The target is the PilZ domain of the Escherichia coli flagellar brake protein YcgR: QRRRYFRISAPLHPPYFCQTKLADNSTLRFRLYDLSLGGMGALLETAKPAELQEGMRFAQIEVNMGQWGVFHFDAQLISISERKVIDGKNETITTPRLSFRFLNVSPTVERQLQRIIFS

The starting design is a 77-residue helical minibinder: MSPREARRELRRRFRRIFRRMRRAETPEEADRLTDEFERVVEEFARRWGDDPEIYGMLLRGIFMYFTALAAFRARHQ

Here is the predicted structure of the unmutated complex.
């Protein structure tokens, strides 16, 4: 579907964190930056790993939203860019910004989401 | 409207939309519901997006709606 979806920005507090596994079985951790029905934007907490490339597909990205639950979804990394942010020392730093497109959700994941909502 | 009242209203609107999406039988029906869902998300994000509870409900709602839409597509092809 070609339509653009409304994107909402993640709150500054509390931050919501996402994670997924890389090919070497290490964990890539990133902060949720914004969200729409079509995908999400995220900020890396660390330097970009050399193996991270646009077009890669990720299974079971975990999004931890605290009291709102933990979600898993498949996504494709569409773009990597840089964003300037101000850190806790009031210094400007550059962090990688990731843009993900959601892939289809299985019926099993749907049942998990419904259970969380109605608990 | 207070944030507390807004939370109750958002919950009511999402429950109605999700119920209707579960029952949707045509792509046109699903498209109308998707448009309605997007309008609700945009309205509440603009007016109460700095309320942590409403923001959480919107994020959760987006994941849920994507799941509901995927389920619709599966049962109709």
């Amino acid at each position: 579907q070609r339509r653009r979806y409304f994107r909402i920005s993640a709150p500054l507090h509390p931050p919501y964190f996402c994670q997924t596994k890389l090919a070497d079985n290490s964990t890539l951790r990133f902060r949720l930056y914004d969200l729409s029905l079509g995908g999400m934007g995220a900020l890396l907490e660390t330097a970009k790993p050399a193996e991270l490339q646009e077009g890669m597909r990720f299974a079971q990205i975990e999004v931890n939203m605290g009291q709102w639950g933990v979600f898993h979804f498949d996504a494709q990394l569409i773009s990597i860019s840089e964003r300037k942010v101000i850190d806790g020392k009031n210094e400007t730093i550059t962090t990688p910004r990731l843009s993900f497109r959601f892939l289809n959700v299985s019926p099993t994941v749907e049942r998990q989401l419904q259970r969380i909502i109605f608990s | 409207m207070s944030p507390r009242e807004a939370r109750r209203e958002l919950r009511r609107r999402f429950r109605r939309i999700f119920r209707r999406m579960r029952r949707a039988e045509t792509p046109e029906e699903a498209d109308r519901l998707t448009d309605e869902f997007e309008r609700v998300v945009e309205e509440f994000a603009r007016r109460w997006g700095d309320d942590p509870e409403i923001y959480g409900m919107l994020l959760r709602g987006i994941f849920m709606y994507f799941t509901a839409l995927a389920a619709f597509r599966a049962r109709h092809q």

The binder's second helix lies against the target's loop residues Tyr5, Phe6, Ile8 and Leu37. Its third helix covers hydrophobic strands carrying the target's Leu35, Met65, Trp68, Phe71, Phe73 and Phe102. All structures and binding effects here are computed, and none is measured. Mutated residues always belong to the binder, and the residues they touch belong to the target.

## Variant 1

Q: Ala45 touches Phe6 and Ile8, Met57 touches Trp68, and Phe63 sits among the hydrophobic strands. What comes of changing alanine 45 to methionine, methionine 57 to tyrosine and phenylalanine 63 to isoleucine?

A: The ranking hardly moves, so the starting design stays. Ile63 keeps Leu35, Phe71 and Phe73 but loses Val63, Met65 and Phe102, suggesting the full ring is dispensable.

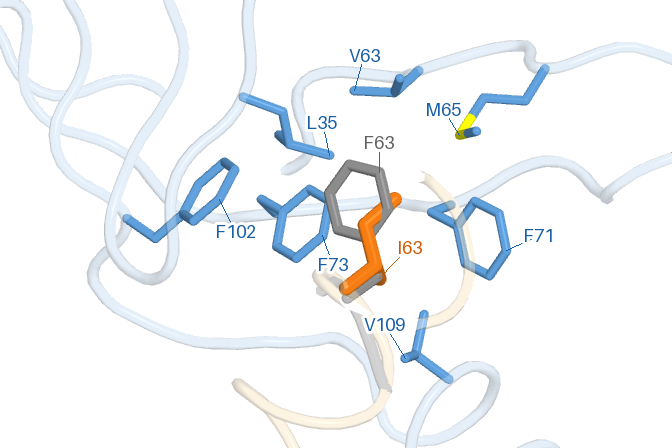
Phenylalanine 63 (gray) to isoleucine (orange), with target residues including Leu35, Phe71 and Phe73 in blue. Each close-up shows one of several predicted models, with close polar atoms joined by dashes; the discussion ignores those that don't recur across predictions.

## Variant 2

Q: Glu38 touches Tyr5 and Leu37 and hydrogen-bonds to Phe6's backbone, while Gly56 grazes Tyr16, Met65 and Trp68. What about glutamate 38 to phenylalanine with glycine 56 to isoleucine?

A: The predicted loss is large. The model cannot place this binder reliably, so a lost hydrogen bond and crowding at position 56 are only possible causes.

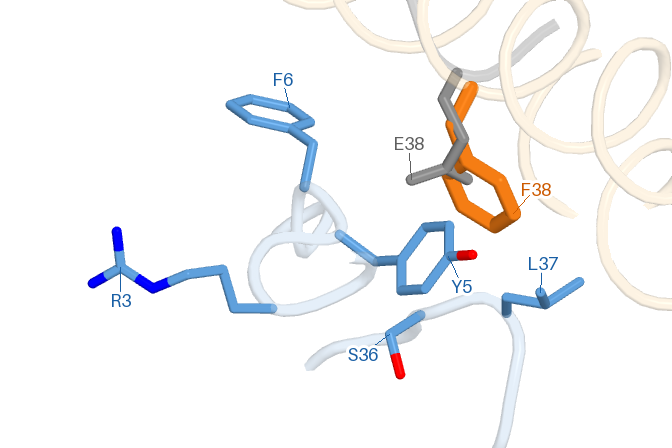
Glutamate 38 to phenylalanine, with the target's Tyr5, Phe6 and Leu37.

## Variant 3

Q: Arg60, on the third helix, rests against Trp68 and Phe71. How does arginine 60 to glutamine fare?

A: It is predicted to boost binding and becomes the best design so far. Gln60 stays against Trp68 and hydrogen-bonds to its backbone. A shorter, neutral side chain may suit this aromatic patch better.

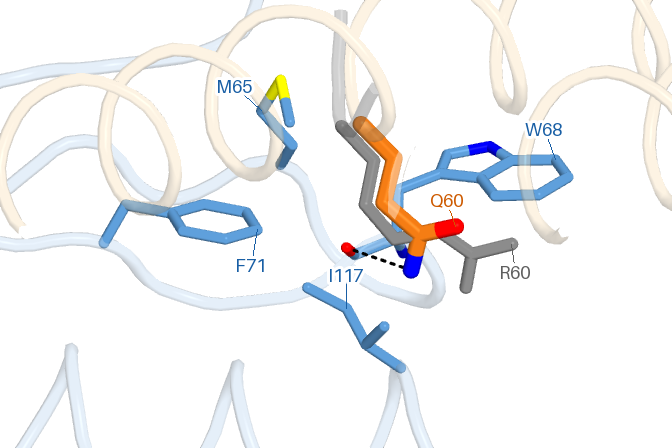
Arginine 60 to glutamine, beside the target's Trp68 and Phe71.

## Variant 4

Q: Leu58 leans on Ile8. What does leucine 58 to valine do?

A: Expected affinity is about the same, and leucine stays. Valine scarcely reaches Ile8, so this contact probably contributes little.

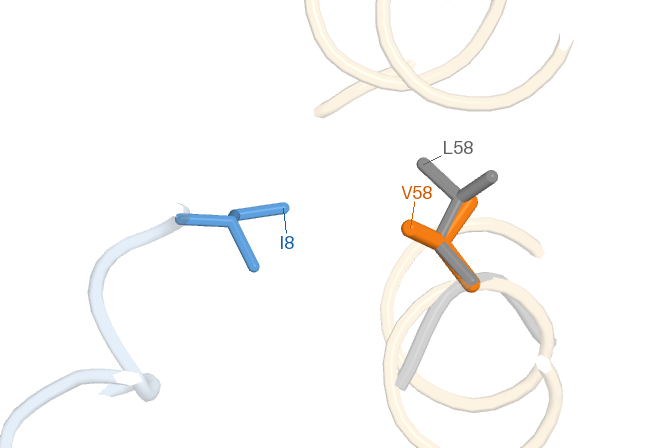
Leucine 58 to valine, beside the target's Ile8.

## Variant 5

Q: Gly56 grazes Trp68, Ile62 touches Ile8 and Leu35 through Leu37, and Thr67 meets Val105, Glu110 and Leu113. What follows from glycine 56 to alanine, isoleucine 62 to leucine and threonine 67 to arginine?

A: The variant ranks worse. Ala56 meets Trp68, Leu62 keeps the same partners, and Arg67 adds hydrogen bonds to the target's backbone and a salt bridge with Glu110. These contacts do not explain the drop, though the binder's Phe18, Arg22 and Asp35 lose contacts elsewhere.

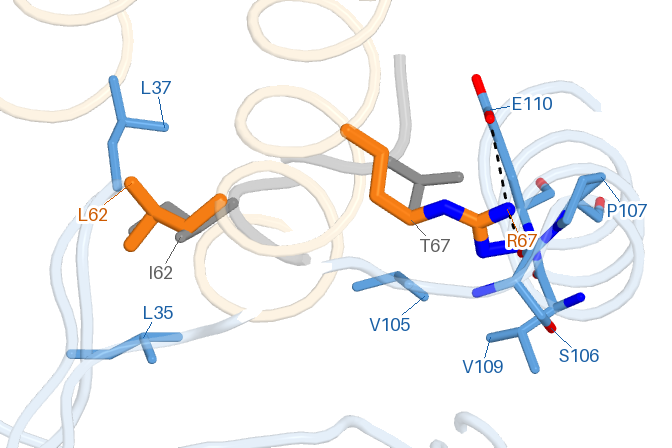
Threonine 67 to arginine and isoleucine 62 to leucine, with the target's Leu35, Leu37 and Glu110.

## Variant 6

Q: Tyr55 lies along Ile8 through Pro11, hydrogen-bonding to the backbone, and Phe66 touches Phe102, Asn104 and Val105. What about tyrosine 55 to glutamine with phenylalanine 66 to leucine?

A: The pair is expected to enhance affinity greatly, and both carry forward. Gln55 keeps Pro11 and the bond to Ser9's backbone, while Leu66 touches Leu37, Phe102 and Val105. Replacing one or both rings may let the helix sit better, but neither mutation is tested alone.

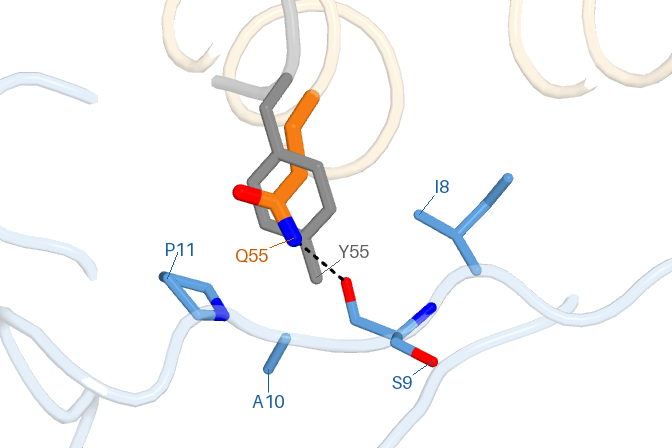
Tyrosine 55 to glutamine, along the target's Ile8 through Pro11.

## Variant 7

Q: Thr67 now touches Pro107 and Val109, and Ala68 has no steady partner. How do threonine 67 to glycine and alanine 68 to leucine fare?

A: Predicted binding holds level, and neither is kept. Both form backbone hydrogen bonds with Thr108, and Leu68 reaches Leu113, apparently an even trade.

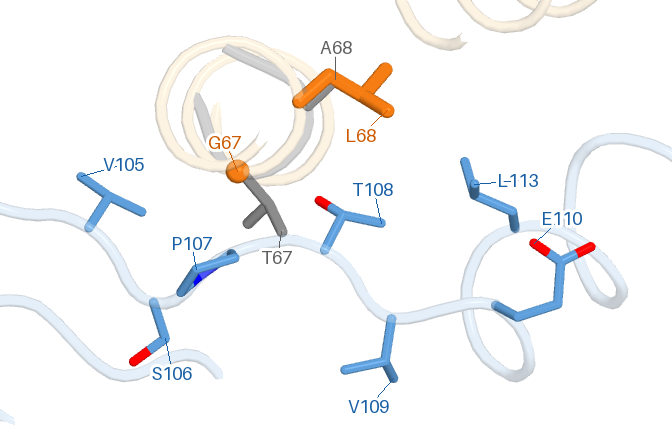
Threonine 67 to glycine and alanine 68 to leucine, near the target's Thr108 and Leu113.

## Variant 8

Q: Glu38 holds Tyr5 and Phe6's backbone, Glu53 touches Trp68, and Phe63 spans the hydrophobic strands. What comes of glutamate 38 to aspartate, glutamate 53 to isoleucine and phenylalanine 63 to alanine?

A: A slight predicted gain makes this the best design so far. Asp38 and Ile53 keep their predecessors' contacts, while Ala63 retains only Phe71 and Phe73. The binder's Leu66 now reaches Phe73 too, so repacking may offset the missing ring.

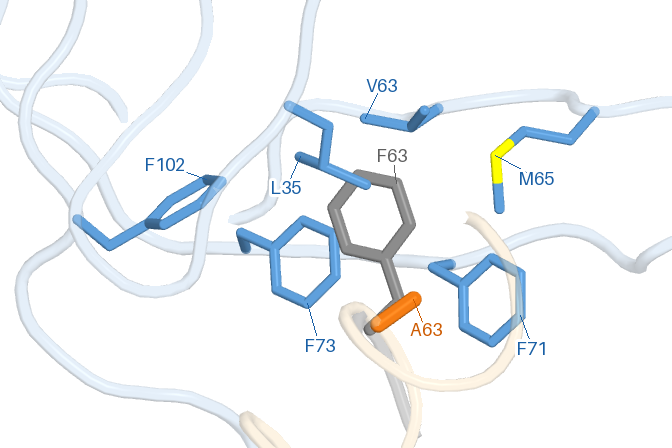
Phenylalanine 63 to alanine, among the target's Leu35, Phe71, Phe73 and Phe102.

## Variant 9

Q: Asp38 bonds to the backbone of Phe6, and Gln60 to that of Trp68. What about aspartate 38 to glutamate with glutamine 60 to isoleucine?

A: By the model, this variant is less likely to bind. Glu38 keeps its hydrogen bond, whereas Ile60 loses its own despite reaching Phe71, Leu113 and Ile117. Isoleucine, which branches near the backbone, may fit this helical position poorly.

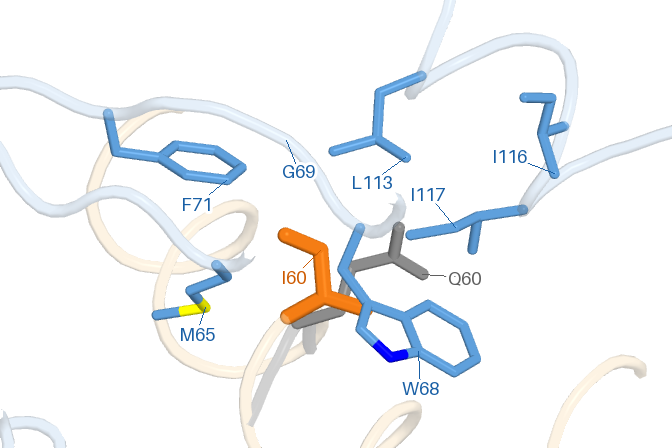
Glutamine 60 to isoleucine, with the target's Trp68, Phe71, Leu113 and Ile117.

## Variant 10

Q: Arg22 lacks a steady partner, Asp38 holds Tyr5 and Phe6, and Ile53 touches Trp68. What do arginine 22 to leucine, aspartate 38 to glutamate and isoleucine 53 to glutamate do?

A: The rank is similar, and none is kept. Leu22 finds Ile117, and the other two keep their partners, suggesting position 53 need not be hydrophobic.

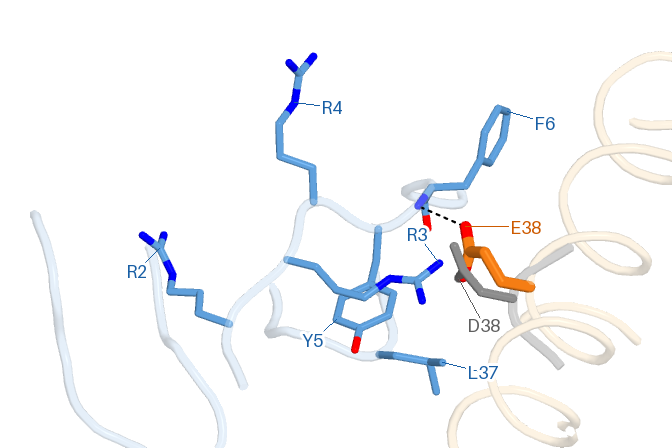
Aspartate 38 to glutamate, beside the target's Tyr5 and Phe6.

## Variant 11

Q: Ala70, late in the third helix, makes no lasting contact. What about alanine 70 to tyrosine?

A: Predicted affinity barely shifts, so alanine stays. Tyr70 reaches Asn104, Val105, Ser106 and Val109, so covering this edge seems to add little.

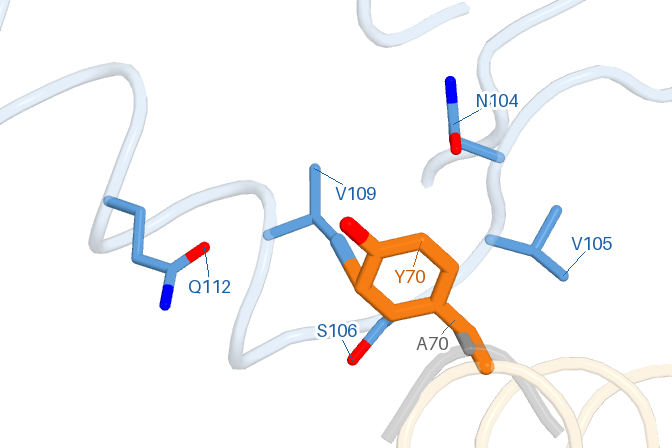
Alanine 70 to tyrosine, near the target's Asn104, Val105, Ser106 and Val109.

## Variant 12

Q: Asp38 touches Tyr5 and bonds to Phe6's backbone. What does aspartate 38 to glutamate do alone?

A: It ranks about equally, and aspartate stays. Either acid makes the hydrogen bond, which points to Ile60 as the likelier cause of the predicted loss in variant 9.

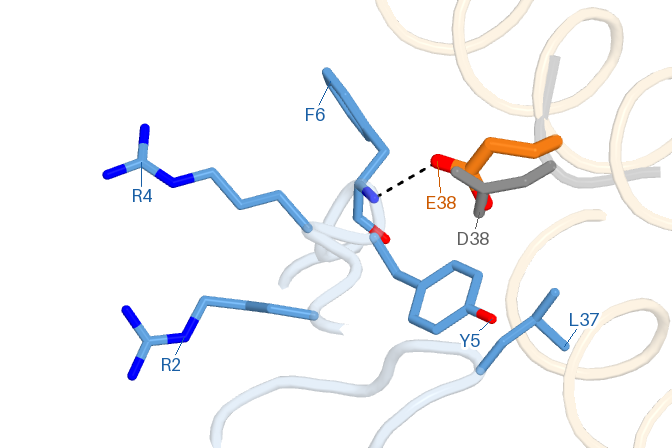
Aspartate 38 to glutamate, with the target's Tyr5, Phe6 and Leu37.

## Variant 13

Q: Arg15, on the first helix, has no steady partner, while Asp38 holds Tyr5 and Phe6. How do arginine 15 to methionine and aspartate 38 to glutamine fare?

A: Binding is predicted to be much the same, and neither is adopted. Met15 touches Ile117 and Phe118. Gln38 touches Tyr5 and Leu37 without the backbone bond, which appears replaceable.

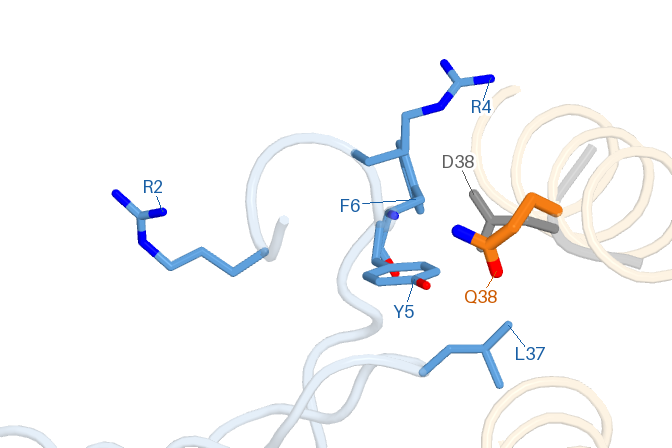
Aspartate 38 to glutamine, beside the target's Tyr5, Phe6 and Leu37.

## Variant 14

Q: Arg15 and Arg39 lack steady contacts, and Ile53 rests on Trp68. What about arginine 15 to leucine, arginine 39 to threonine and isoleucine 53 to phenylalanine?

A: The variant roughly ties and is set aside. Leu15 meets Phe118, Thr39 grazes Arg3, and Phe53 stays on Trp68, where an aromatic partner offers no evident advantage.

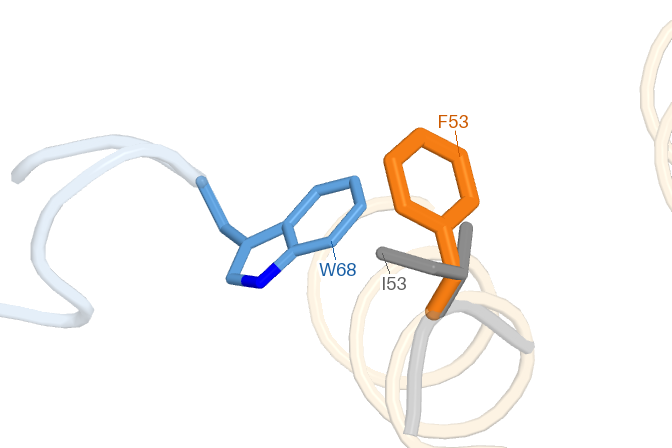
Isoleucine 53 to phenylalanine, beside the target's Trp68.

## Variant 15

Q: Pro3 has no steady partner, Ala45 touches Phe6, and Gln60 bonds to Trp68's backbone. What follows from proline 3 to arginine, alanine 45 to glycine and glutamine 60 to histidine?

A: Expected affinity holds steady, and none carries forward. The new arginine finds no partner, and Gly45 only brushes the loop. His60 hydrogen-bonds to Tyr16 and Trp68, plausibly standing in for glutamine.

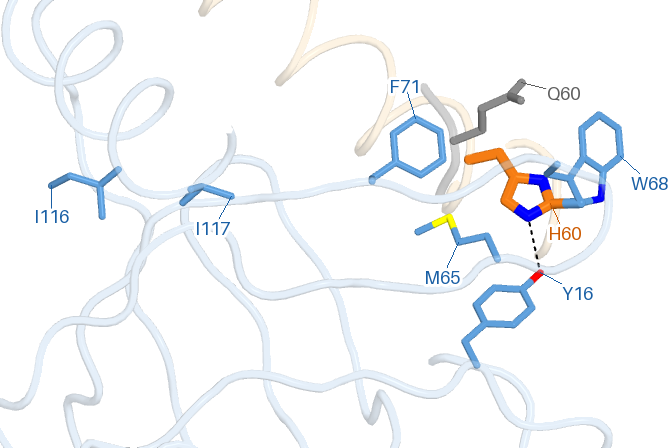
Glutamine 60 to histidine, with the target's Tyr16, Met65 and Trp68.

## Variant 16

Q: Glu42 touches Phe6, and Leu66 touches Leu37, Phe73 and Phe102. What about glutamate 42 to phenylalanine with leucine 66 to tryptophan?

A: The prediction hardly changes, so neither stays. Phe42 keeps Phe6, and Trp66 trades Leu37 for Leu103. Position 66 apparently has room for a large ring.

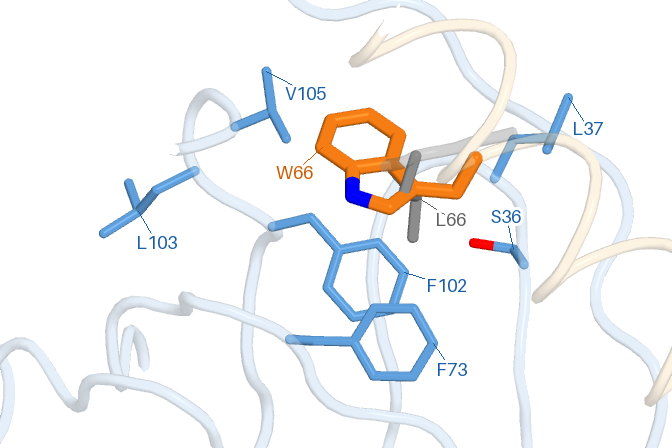
Leucine 66 to tryptophan, among the target's Phe73, Phe102 and Leu103.

## Variant 17

Q: Asp38 and Gln55 bond to the backbones of Phe6 and Ser9, and Met57 touches Trp68. How do aspartate 38 to glutamine, glutamine 55 to leucine and methionine 57 to serine fare?

A: They rank level with the best design so far, which stands. Both bonds disappear, Leu55 keeps Pro11, and Ser57 scarcely reaches Trp68. Variant 6's predicted gain therefore may not depend on Gln55's hydrogen bond.

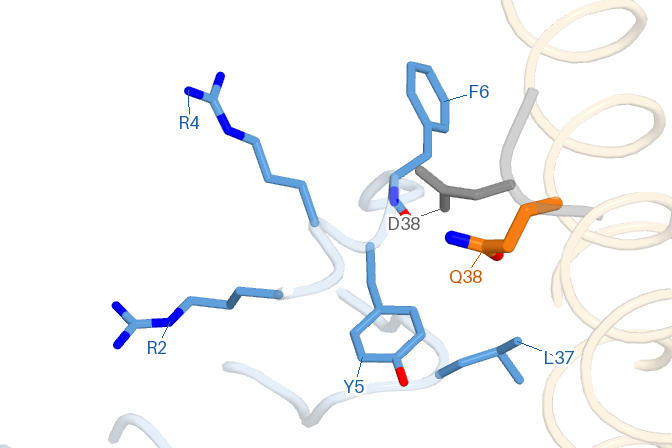
Aspartate 38 to glutamine, near the target's Tyr5, Phe6 and Leu37.

## Variant 18

Q: Gln60 holds Trp68, Thr67 grazes Phe73, and Ala68 lacks a partner. What comes of glutamine 60 to phenylalanine, threonine 67 to glycine and alanine 68 to leucine?

A: No clear change is predicted, and none is kept. Gly67 and Leu68 make no steady contact. Phe60 lies against Trp68 and Phe71 without the hydrogen bond, so aromatic packing may compensate where isoleucine's does not.

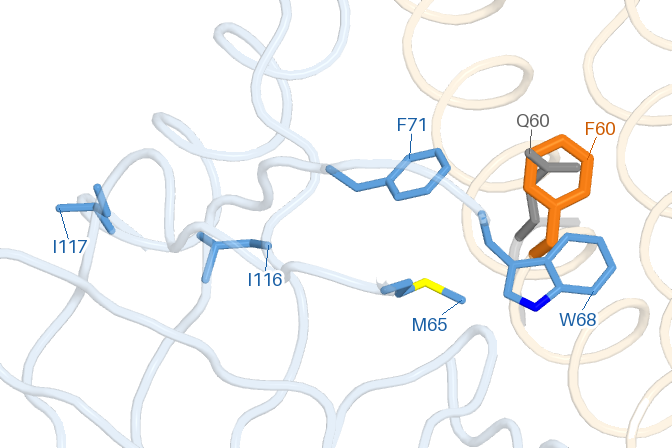
Glutamine 60 to phenylalanine, beside the target's Trp68 and Phe71.

## Variant 19

Q: Arg22 has no lasting contact, and Phe37 leans on the target's Leu37. What about arginine 22 to glutamine with phenylalanine 37 to valine?

A: The ranking is much the same, and neither is adopted. Gln22 finds no partner, while Val37 still reaches Leu37, so a smaller hydrophobic residue seems sufficient.

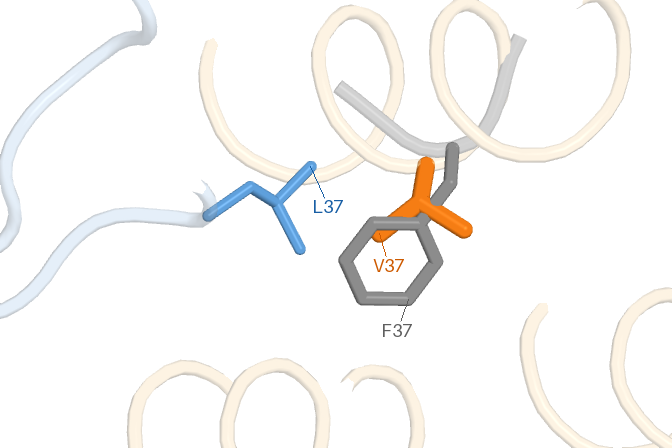
Phenylalanine 37 to valine, beside the target's Leu37.

## What the target wants

Variant 8 is the best design overall, ranking far above the start: MSPREARRELRRRFRRIFRRMRRAETPEEADRLTDEFDRVVEEFARRWGDDPIIQGMLLQGIAMYLTALAAFRARHQ

It carries arginine 60 to glutamine, tyrosine 55 to glutamine, phenylalanine 66 to leucine, glutamate 38 to aspartate, glutamate 53 to isoleucine and phenylalanine 63 to alanine.

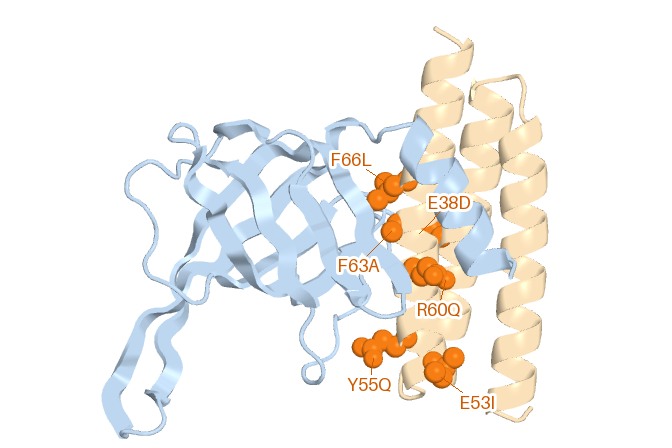
The final complex, with the target pale blue, the binder pale orange and side chains that differ from the start as orange spheres.

The predictions favor a hydrophobic face on the binder's third helix, where Leu59, Ile62, Ala63 and Leu66 cover the target's Ile8, Leu35, Leu37, Phe71, Phe73 and Phe102. Position 63 can be small. They also favor glutamine at 60 against the target's Trp68, with histidine or phenylalanine tolerated, and above all Gln55 paired with Leu66. On the second helix, position 38 accepts aspartate, glutamate or glutamine beside the target's Tyr5.

Extra contacts from the first helix or position 70 bring no clear predicted benefit. The predictions argue against arginine, and probably isoleucine, at 60. They also disfavor Phe38 with Ile56, and Ala56 with Leu62 and Arg67. Both combinations enlarge the binder's Gly56, so keeping that glycine is prudent, although no variant isolates it.